# A nanobody against a MaoC family dehydratase domain

The target is the MaoC family dehydratase N-terminal domain-containing protein from *Calidifontibacillus erzurumensis*.

Target sequence: MHYSSFIGKKTETVSIIIPRNIVREYAETVGLSLDIYTDVEKAREAGYPDLVLPATYPVLFWRYVKIPWLDLNLPLIHGKQSFSYNEPLVANQTYDCFIQLTDVSEKEKGNFLLQFLTHRLVITKNGDEAATATSVLILKNEKK

Starting nanobody, numbered sequentially along the chain: EVQLVESGGGLVQAGGSLRLSCVASGIGFGLFLFAWYRQPPGNERDWVATILFELTYYADSVKGRFTVSRDNAKNTLYLQMNSLEPEDTATYYCWDGFDIIWGQGTLVTVSS

The predicted pose of the binder on its target:
């Protein structure tokens, strides 16, 4: 696939709500025990309307978004991952999300062509950017 | 739609080893969180191990004995279980961080 022709393309925007029980379960599975991830009353005492999503959670928003230029069944290698927050994400709140392909680069290594695909996942609330997750995905293909 | 299918369970003597597999369809493995859970007979489901990117996490009861890994080319999550104890007897399930819909799982029975 010639991914460079899709640089700048954005997916359709989807609306997402993460249920409280999923946030709690995720926190357990990554070893987080802080009250804002697990105890609604403590989260509310800290000023949030519900449980706070752990900082790494936004990468899972990829599951909600259809990406016309990328087959997620490919054997993708996850390279660099970064997150940027303007505000914490909270359970049972409605967020809008889209993904944009922002860069494509290639590197030849022996008999292989490596393609580096940089995607930016953007999460908004009420039209304002709440958070982003930037992922570099790598495809390794044998050259002819 | 993502589907996860567990396999590799069986009867094993204490001190033995098994490797469980979870095959995913509908998504690639490289981006996402995947976890193993187990439900001992007559008990609640317990978290076992997680892989997220290059990071792995383990419940205290299995650290040093179990290893989670994945093969992105086969869309398969693995749980290597060594030094098995009768307390490891359970049905094992995998989870993809998205929905809490449990399949059949794969039964592991550890005899003394």

All structures and binding effects described here are computed, not measured.

## CDR1 and its hydrophobic side chains

The first variant is L33V, in CDR1, where the binder's Leu33 rests against Tyr26 in a target helix. Computed binding stays about level, and the starting design remains the parent sequence. Valine still reaches target Tyr26 and adds Leu60, while hydrogen bonds appear from the binder's Gly30 backbone to target His78 and from binder Tyr37 to target Thr29. A smaller hydrophobic residue seems adequate, though the extra contacts bring no evident benefit.

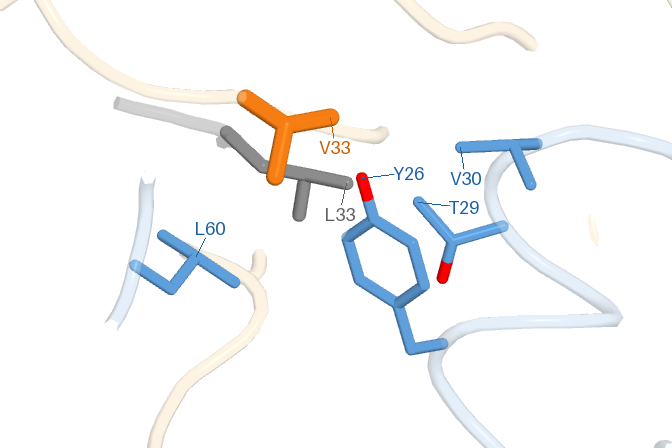
L33V beside target Tyr26, Thr29, Val30 and Leu60, with the old side chain gray, the new one orange and target residues blue. Each close-up shows one of several predicted models, with close polar atoms joined by dashes; the text follows the consensus of the predictions, so the two can differ.

Next door, F32I replaces a ring that lies against target Leu60, Trp62 and Arg63. The variant ranks worse and is dropped. Its placement on the target is too uncertain for contacts to be read. One possibility is that isoleucine, which branches next to the backbone, fits this part of the loop poorly.

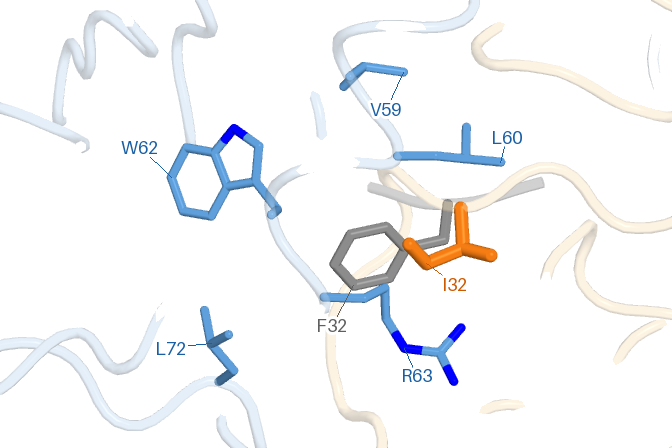
F32I with target Val59, Leu60, Trp62, Arg63 and Leu72.

L31I alters the leucine that contacts target Trp62, His78 and Leu137. The ranking hardly moves, so leucine stays. Isoleucine only grazes target Arg63, and the backbone hydrogen bond between binder Gly28 and target Leu72 disappears, which suggests that these particular contacts are dispensable.

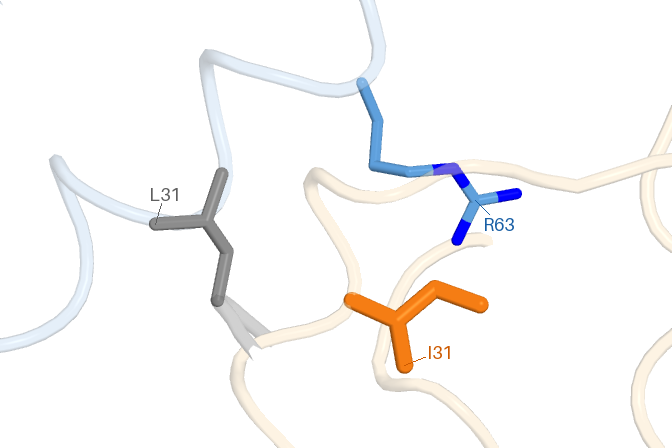
L31I near target Arg63, with the old binder laid onto the new pose.

## CDR2 at the end of a target helix

T50V/Y57N changes CDR2, where Thr50 touches target Thr29 and hydrogen-bonds to its backbone, and Tyr57 leans on target Val30. Computed binding goes down, and neither change is kept. No reliable pose emerges. Valine lacks threonine's hydroxyl and asparagine offers less nonpolar surface than tyrosine, so either could be responsible.

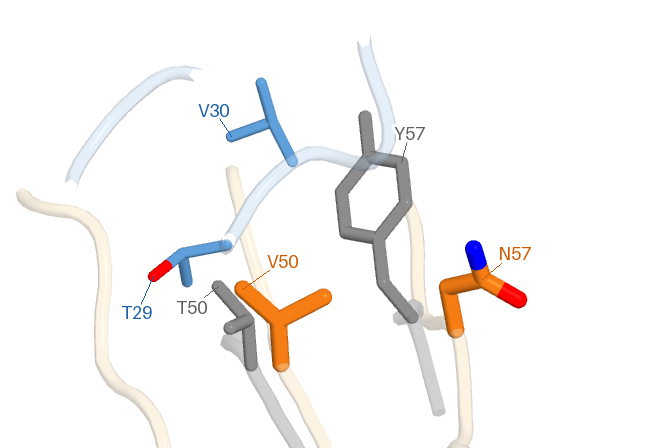
T50V/Y57N with target Thr29 and Val30.

## The interface rim in CDR3 and CDR1

D99N removes the negative charge from a CDR3 residue that has no consistent contact with the target. Computed binding goes up sharply, and this variant becomes the parent sequence.

Asn99 makes no lasting contact either, but the interface shifts. The binder's framework residues Tyr37 and Trp47 gain hydrogen bonds to target Thr29, the latter to its backbone, and binder Gly28 switches backbone partners from target Leu72 to Asn73. Binder Ile27 and Leu31 lose target Arg63 and His78, respectively. Removing the charge may help the loops settle, but the contacts give no direct explanation.

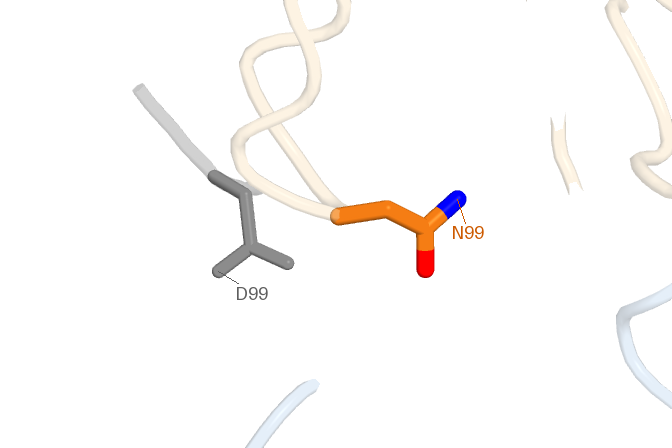
D99N with the old binder laid onto the new pose and no target residue close enough to draw.

G28S/G30R gives side chains to two CDR1 glycines. Gly28 shares a backbone hydrogen bond with target Asn73, and Gly30 skims target Leu76 and His78. The pair is far inferior by the score and is discarded. Neither new residue engages the target steadily. Binder Phe32 loses target Trp62, while binder Phe29 finds target Leu72 and Leu76, and binder Phe53 finds target Thr56. Glycine allows unusual backbone angles, so one or both changes may reshape the loop.

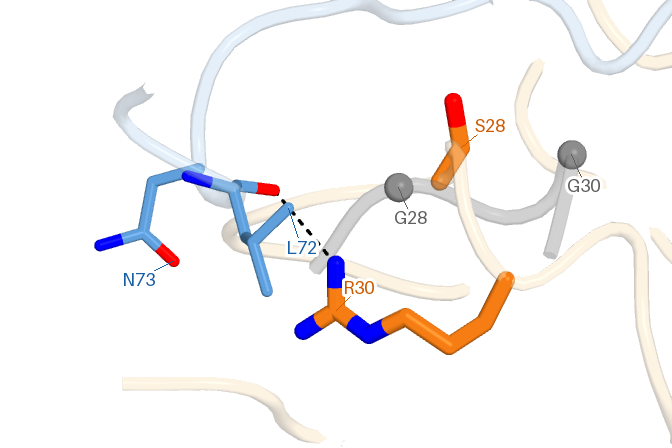
G28S/G30R near target Leu72 and Asn73, with the old binder laid onto the new pose.

In CDR3, I100R replaces an isoleucine that now lies against target Arg63. The variant ranks better and is carried forward. Arg100 forms a salt bridge with Glu25 on a target helix, a likely source of the gain. Elsewhere, binder Trp95 also meets target Glu25, and binder Phe98 picks up target Leu60 as binder Leu33 loses it.

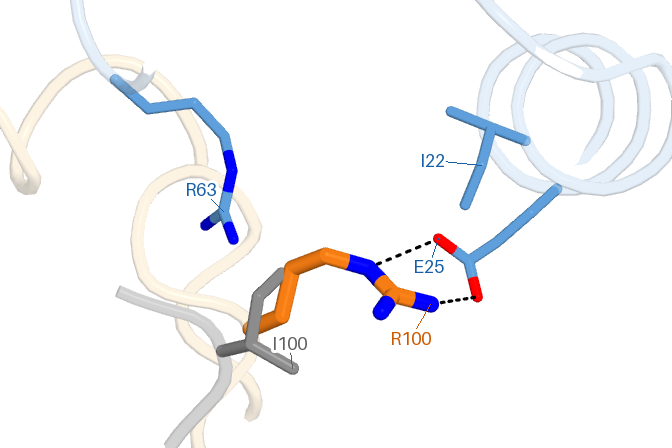
I100R with target Ile22, Glu25 and Arg63.

## CDR2 and CDR3 along the target helices

Y57L/R100N changes both the ring against target Val30 and the arginine paired with target Glu25. Computed binding goes down steeply, and the parent sequence stands. Leu57 only brushes Val30, and Asn100 has no stable partner. Binder Trp47, Thr50 and Trp95 also lose their packing against target Glu28, Thr29 and Glu25, respectively. The hold along this helix appears to loosen, though the two changes cannot be separated.

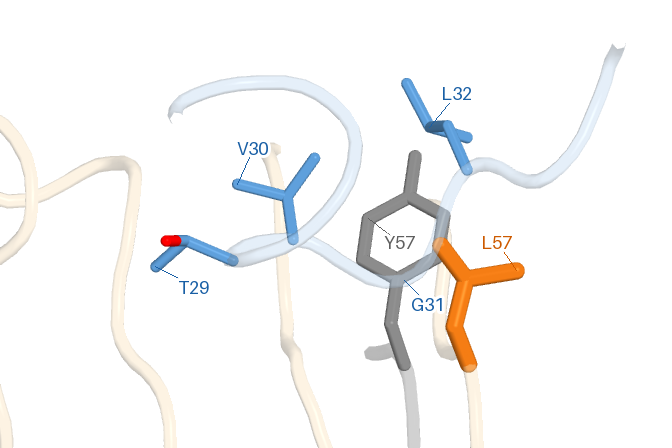
Y57L with target Thr29, Val30, Gly31 and Leu32.

The next variant is T50N/F98M. Thr50 hydrogen-bonds to the backbone of target Thr29, while Phe98 sits against target Leu60, Trp62 and Arg63, with a backbone hydrogen bond to Arg63. It ranks far worse and is set aside. Met98 preserves all of phenylalanine's contacts, and binder Arg100 adds target Ile22. Asn50 still touches Thr29 but lacks the hydrogen bond, which casts suspicion on position 50 without clearing methionine.

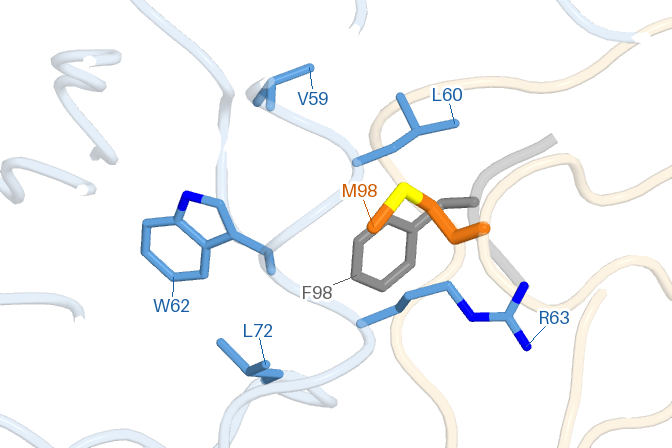
F98M with target Val59, Leu60, Trp62, Arg63 and Leu72.

T50V, now on its own, puts a methyl group in place of the hydroxyl on the residue bonded to target Thr29. Computed binding goes down by a large margin, so threonine stays. Valine makes only glancing contact with target Thr29 and Val30. Binder Trp47 loses target Glu28 and binder Phe32 loses target Val59, and new contacts by binder Leu31 and Phe53 do not compensate. Because valine nearly matches threonine in shape, the lost hydrogen bond is the likeliest cause. That reading also fits both earlier variants at this position.

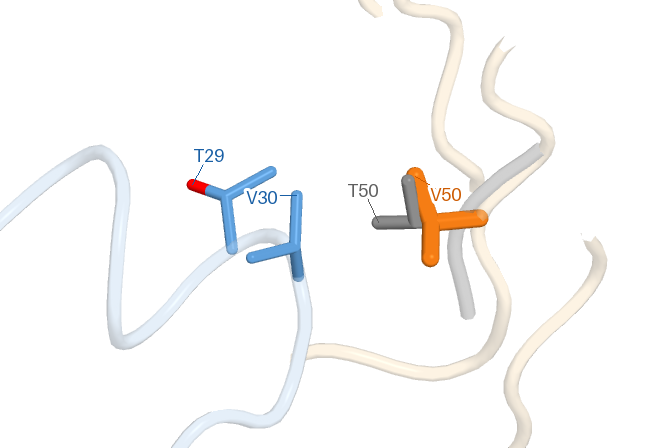
T50V with target Thr29 and Val30.

## CDR1 and CDR2 near target Tyr26 and Val30

G26A/L33F enlarges two CDR1 residues: Gly26, which lightly touches target Asn73, and Leu33, which contacts target Tyr26 and Thr29. The variant is about equal by the score and is not adopted. Ala26 has no persistent contact, Phe33 keeps leucine's partners and adds target Leu60, and binder Phe53 loses target Phe83. Position 33 seems to accept hydrophobic side chains of several sizes.

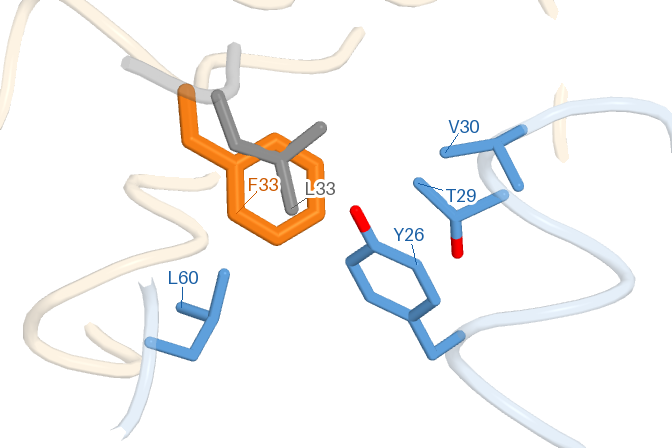
L33F with target Tyr26, Thr29, Val30 and Leu60.

Y57F takes the hydroxyl off the CDR2 ring resting on target Val30. Computed binding is essentially unchanged, and the parent sequence keeps tyrosine. Phenylalanine makes the same contact, so the ring probably does the work here, in contrast to position 50, where the hydroxyl appears to matter.

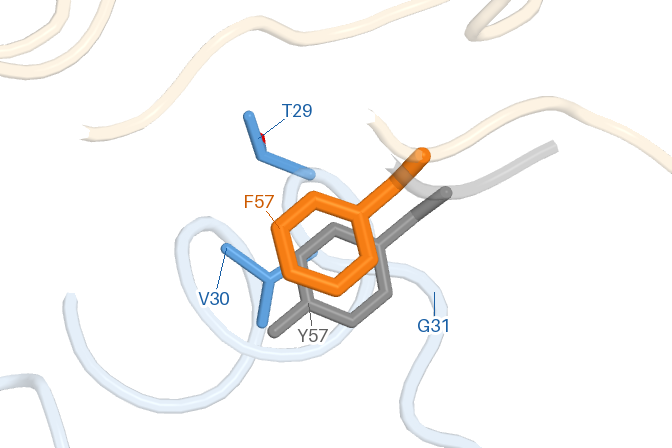
Y57F with target Thr29, Val30 and Gly31.

## Around target Asn73 and Glu25

G28R/T56E introduces charges in CDR1 and CDR2. Gly28 by now only skims target loop residues Leu72, Asn73, Leu74 and Leu76, and Thr56 has no regular partner on the target. The variant is superior by the score and becomes the parent sequence.

Arg28 lies along target Asn73, Leu74 and Pro75, while Glu56 remains without a steady contact. Target Leu60 passes from binder Phe98 to Phe32, and binder Arg100 comes against target Arg63. Arginine's long side chain may supply packing that glycine cannot, but a contribution from Glu56 is not excluded.

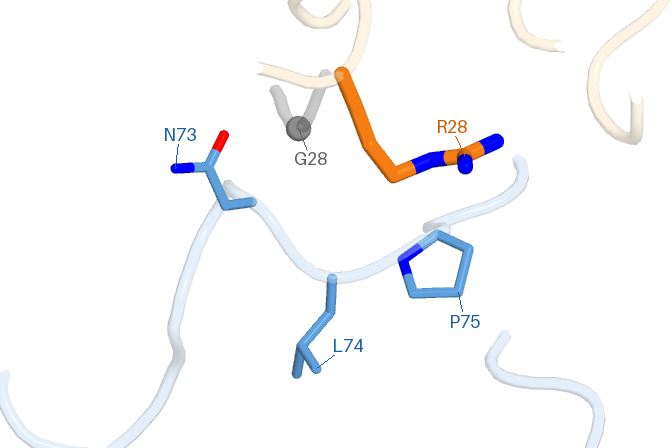
G28R with target Asn73, Leu74 and Pro75, the old binder laid onto the new pose.

R100Q neutralizes the CDR3 arginine, which pairs with target Glu25 but also touches the like-charged target Arg63. This variant ranks far worse, and arginine is retained. Glutamine keeps the Arg63 contact but cannot form the salt bridge. Binder Phe32 also loses target Leu60, while binder Leu31 gains target Leu72. Attraction to Glu25 apparently outweighs any repulsion from Arg63, in line with the poorer ranking of isoleucine and of the asparagine-containing variant.

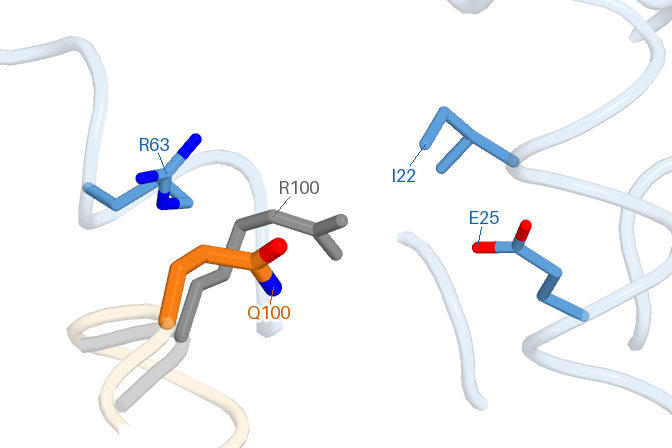
R100Q with target Ile22, Glu25 and Arg63.

## The surface around target Val59 and His78

F32G/L33V shrinks adjacent CDR1 residues. Phe32 contacts target Val59, Leu60, Trp62 and His78, and Leu33 contacts target Tyr26, Thr29 and Leu60. Computed binding holds roughly steady, and the parent sequence is unchanged.

Gly32 just reaches Leu60 and His78, while Val33 keeps Tyr26 and Leu60. Binder Leu31 trades target Leu76 for Val59, perhaps partly covering for the ring, and binder Arg100 leaves target Arg63. Since the ring is dispensable here, the earlier F32I result may reflect isoleucine's shape, although the surrounding sequence differs.

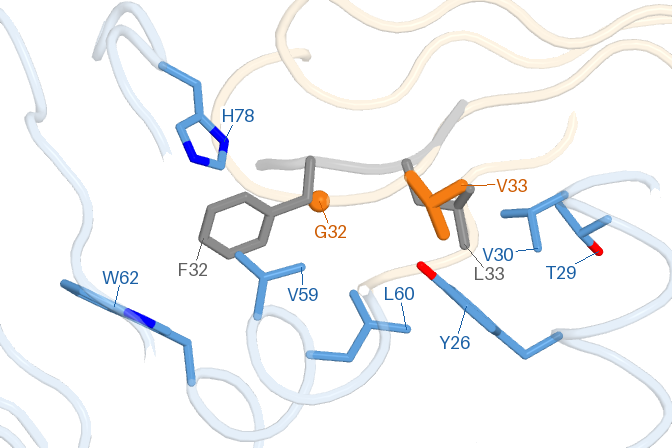
F32G/L33V with target Tyr26, Thr29, Val59, Leu60, Trp62 and His78.

F53L replaces the CDR2 ring nestled among target helix residues Thr56 and Val59 and strand residues His78, Gln81 and Phe83. It ranks about the same and is not taken forward. Leucine reaches all the same partners, and binder Leu52 adds target Val30, so hydrophobic bulk seems to matter more than aromaticity.

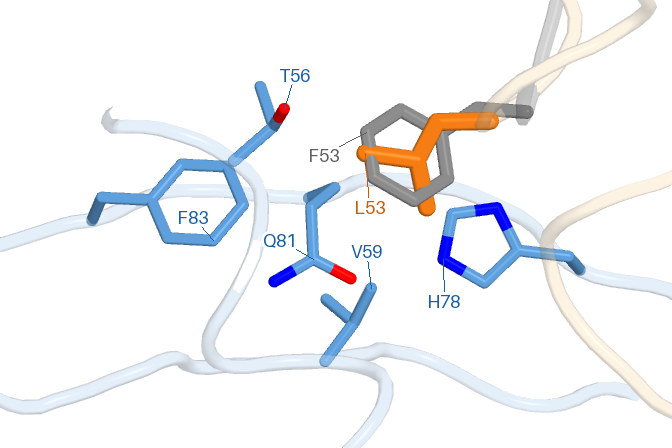
F53L with target Thr56, Val59, His78, Gln81 and Phe83.

## The whole interface

The best design overall carries G28R/T56E/D99N/I100R. It ranks far better than the start, and its interface is predicted with confidence.

Final sequence: EVQLVESGGGLVQAGGSLRLSCVASGIRFGLFLFAWYRQPPGNERDWVATILFELEYYADSVKGRFTVSRDNAKNTLYLQMNSLEPEDTATYYCWDGFNRIWGQGTLVTVSS

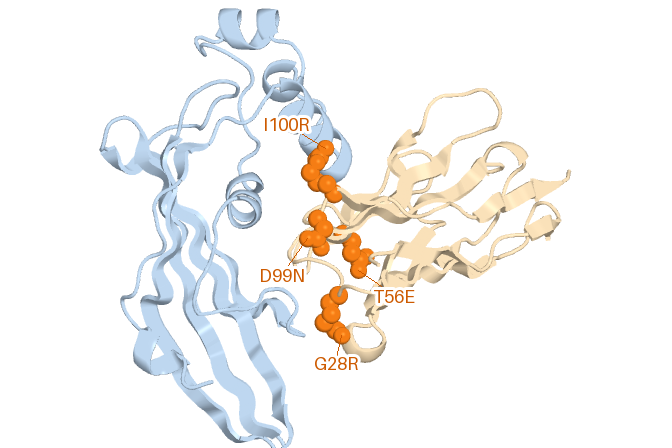
The final complex, with the target pale blue, the binder pale orange and the side chains that differ from the start as orange spheres.

The predictions favor a binder anchored on the target helix that includes Glu25 and Thr29. The clearest preferences are arginine at binder position 100, for a salt bridge to Glu25, and threonine at 50, for a hydrogen bond to the Thr29 backbone. Binder Tyr37, Trp47 and Trp95 line the same helix but are untested. Neutral asparagine is strongly favored over aspartate at 99, and Arg28 and Glu56 are favored as a pair.

The binder's hydrophobic positions look more forgiving: leucine or isoleucine at 31, leucine, valine or phenylalanine at 33, phenylalanine or leucine at 53, and tyrosine or phenylalanine at 57. Position 32 even tolerates glycine alongside Val33. The predictions advise against isoleucine at 32, the G28S/G30R combination, and above all changes that give up the hydrogen bond at 50 or the positive charge at 100.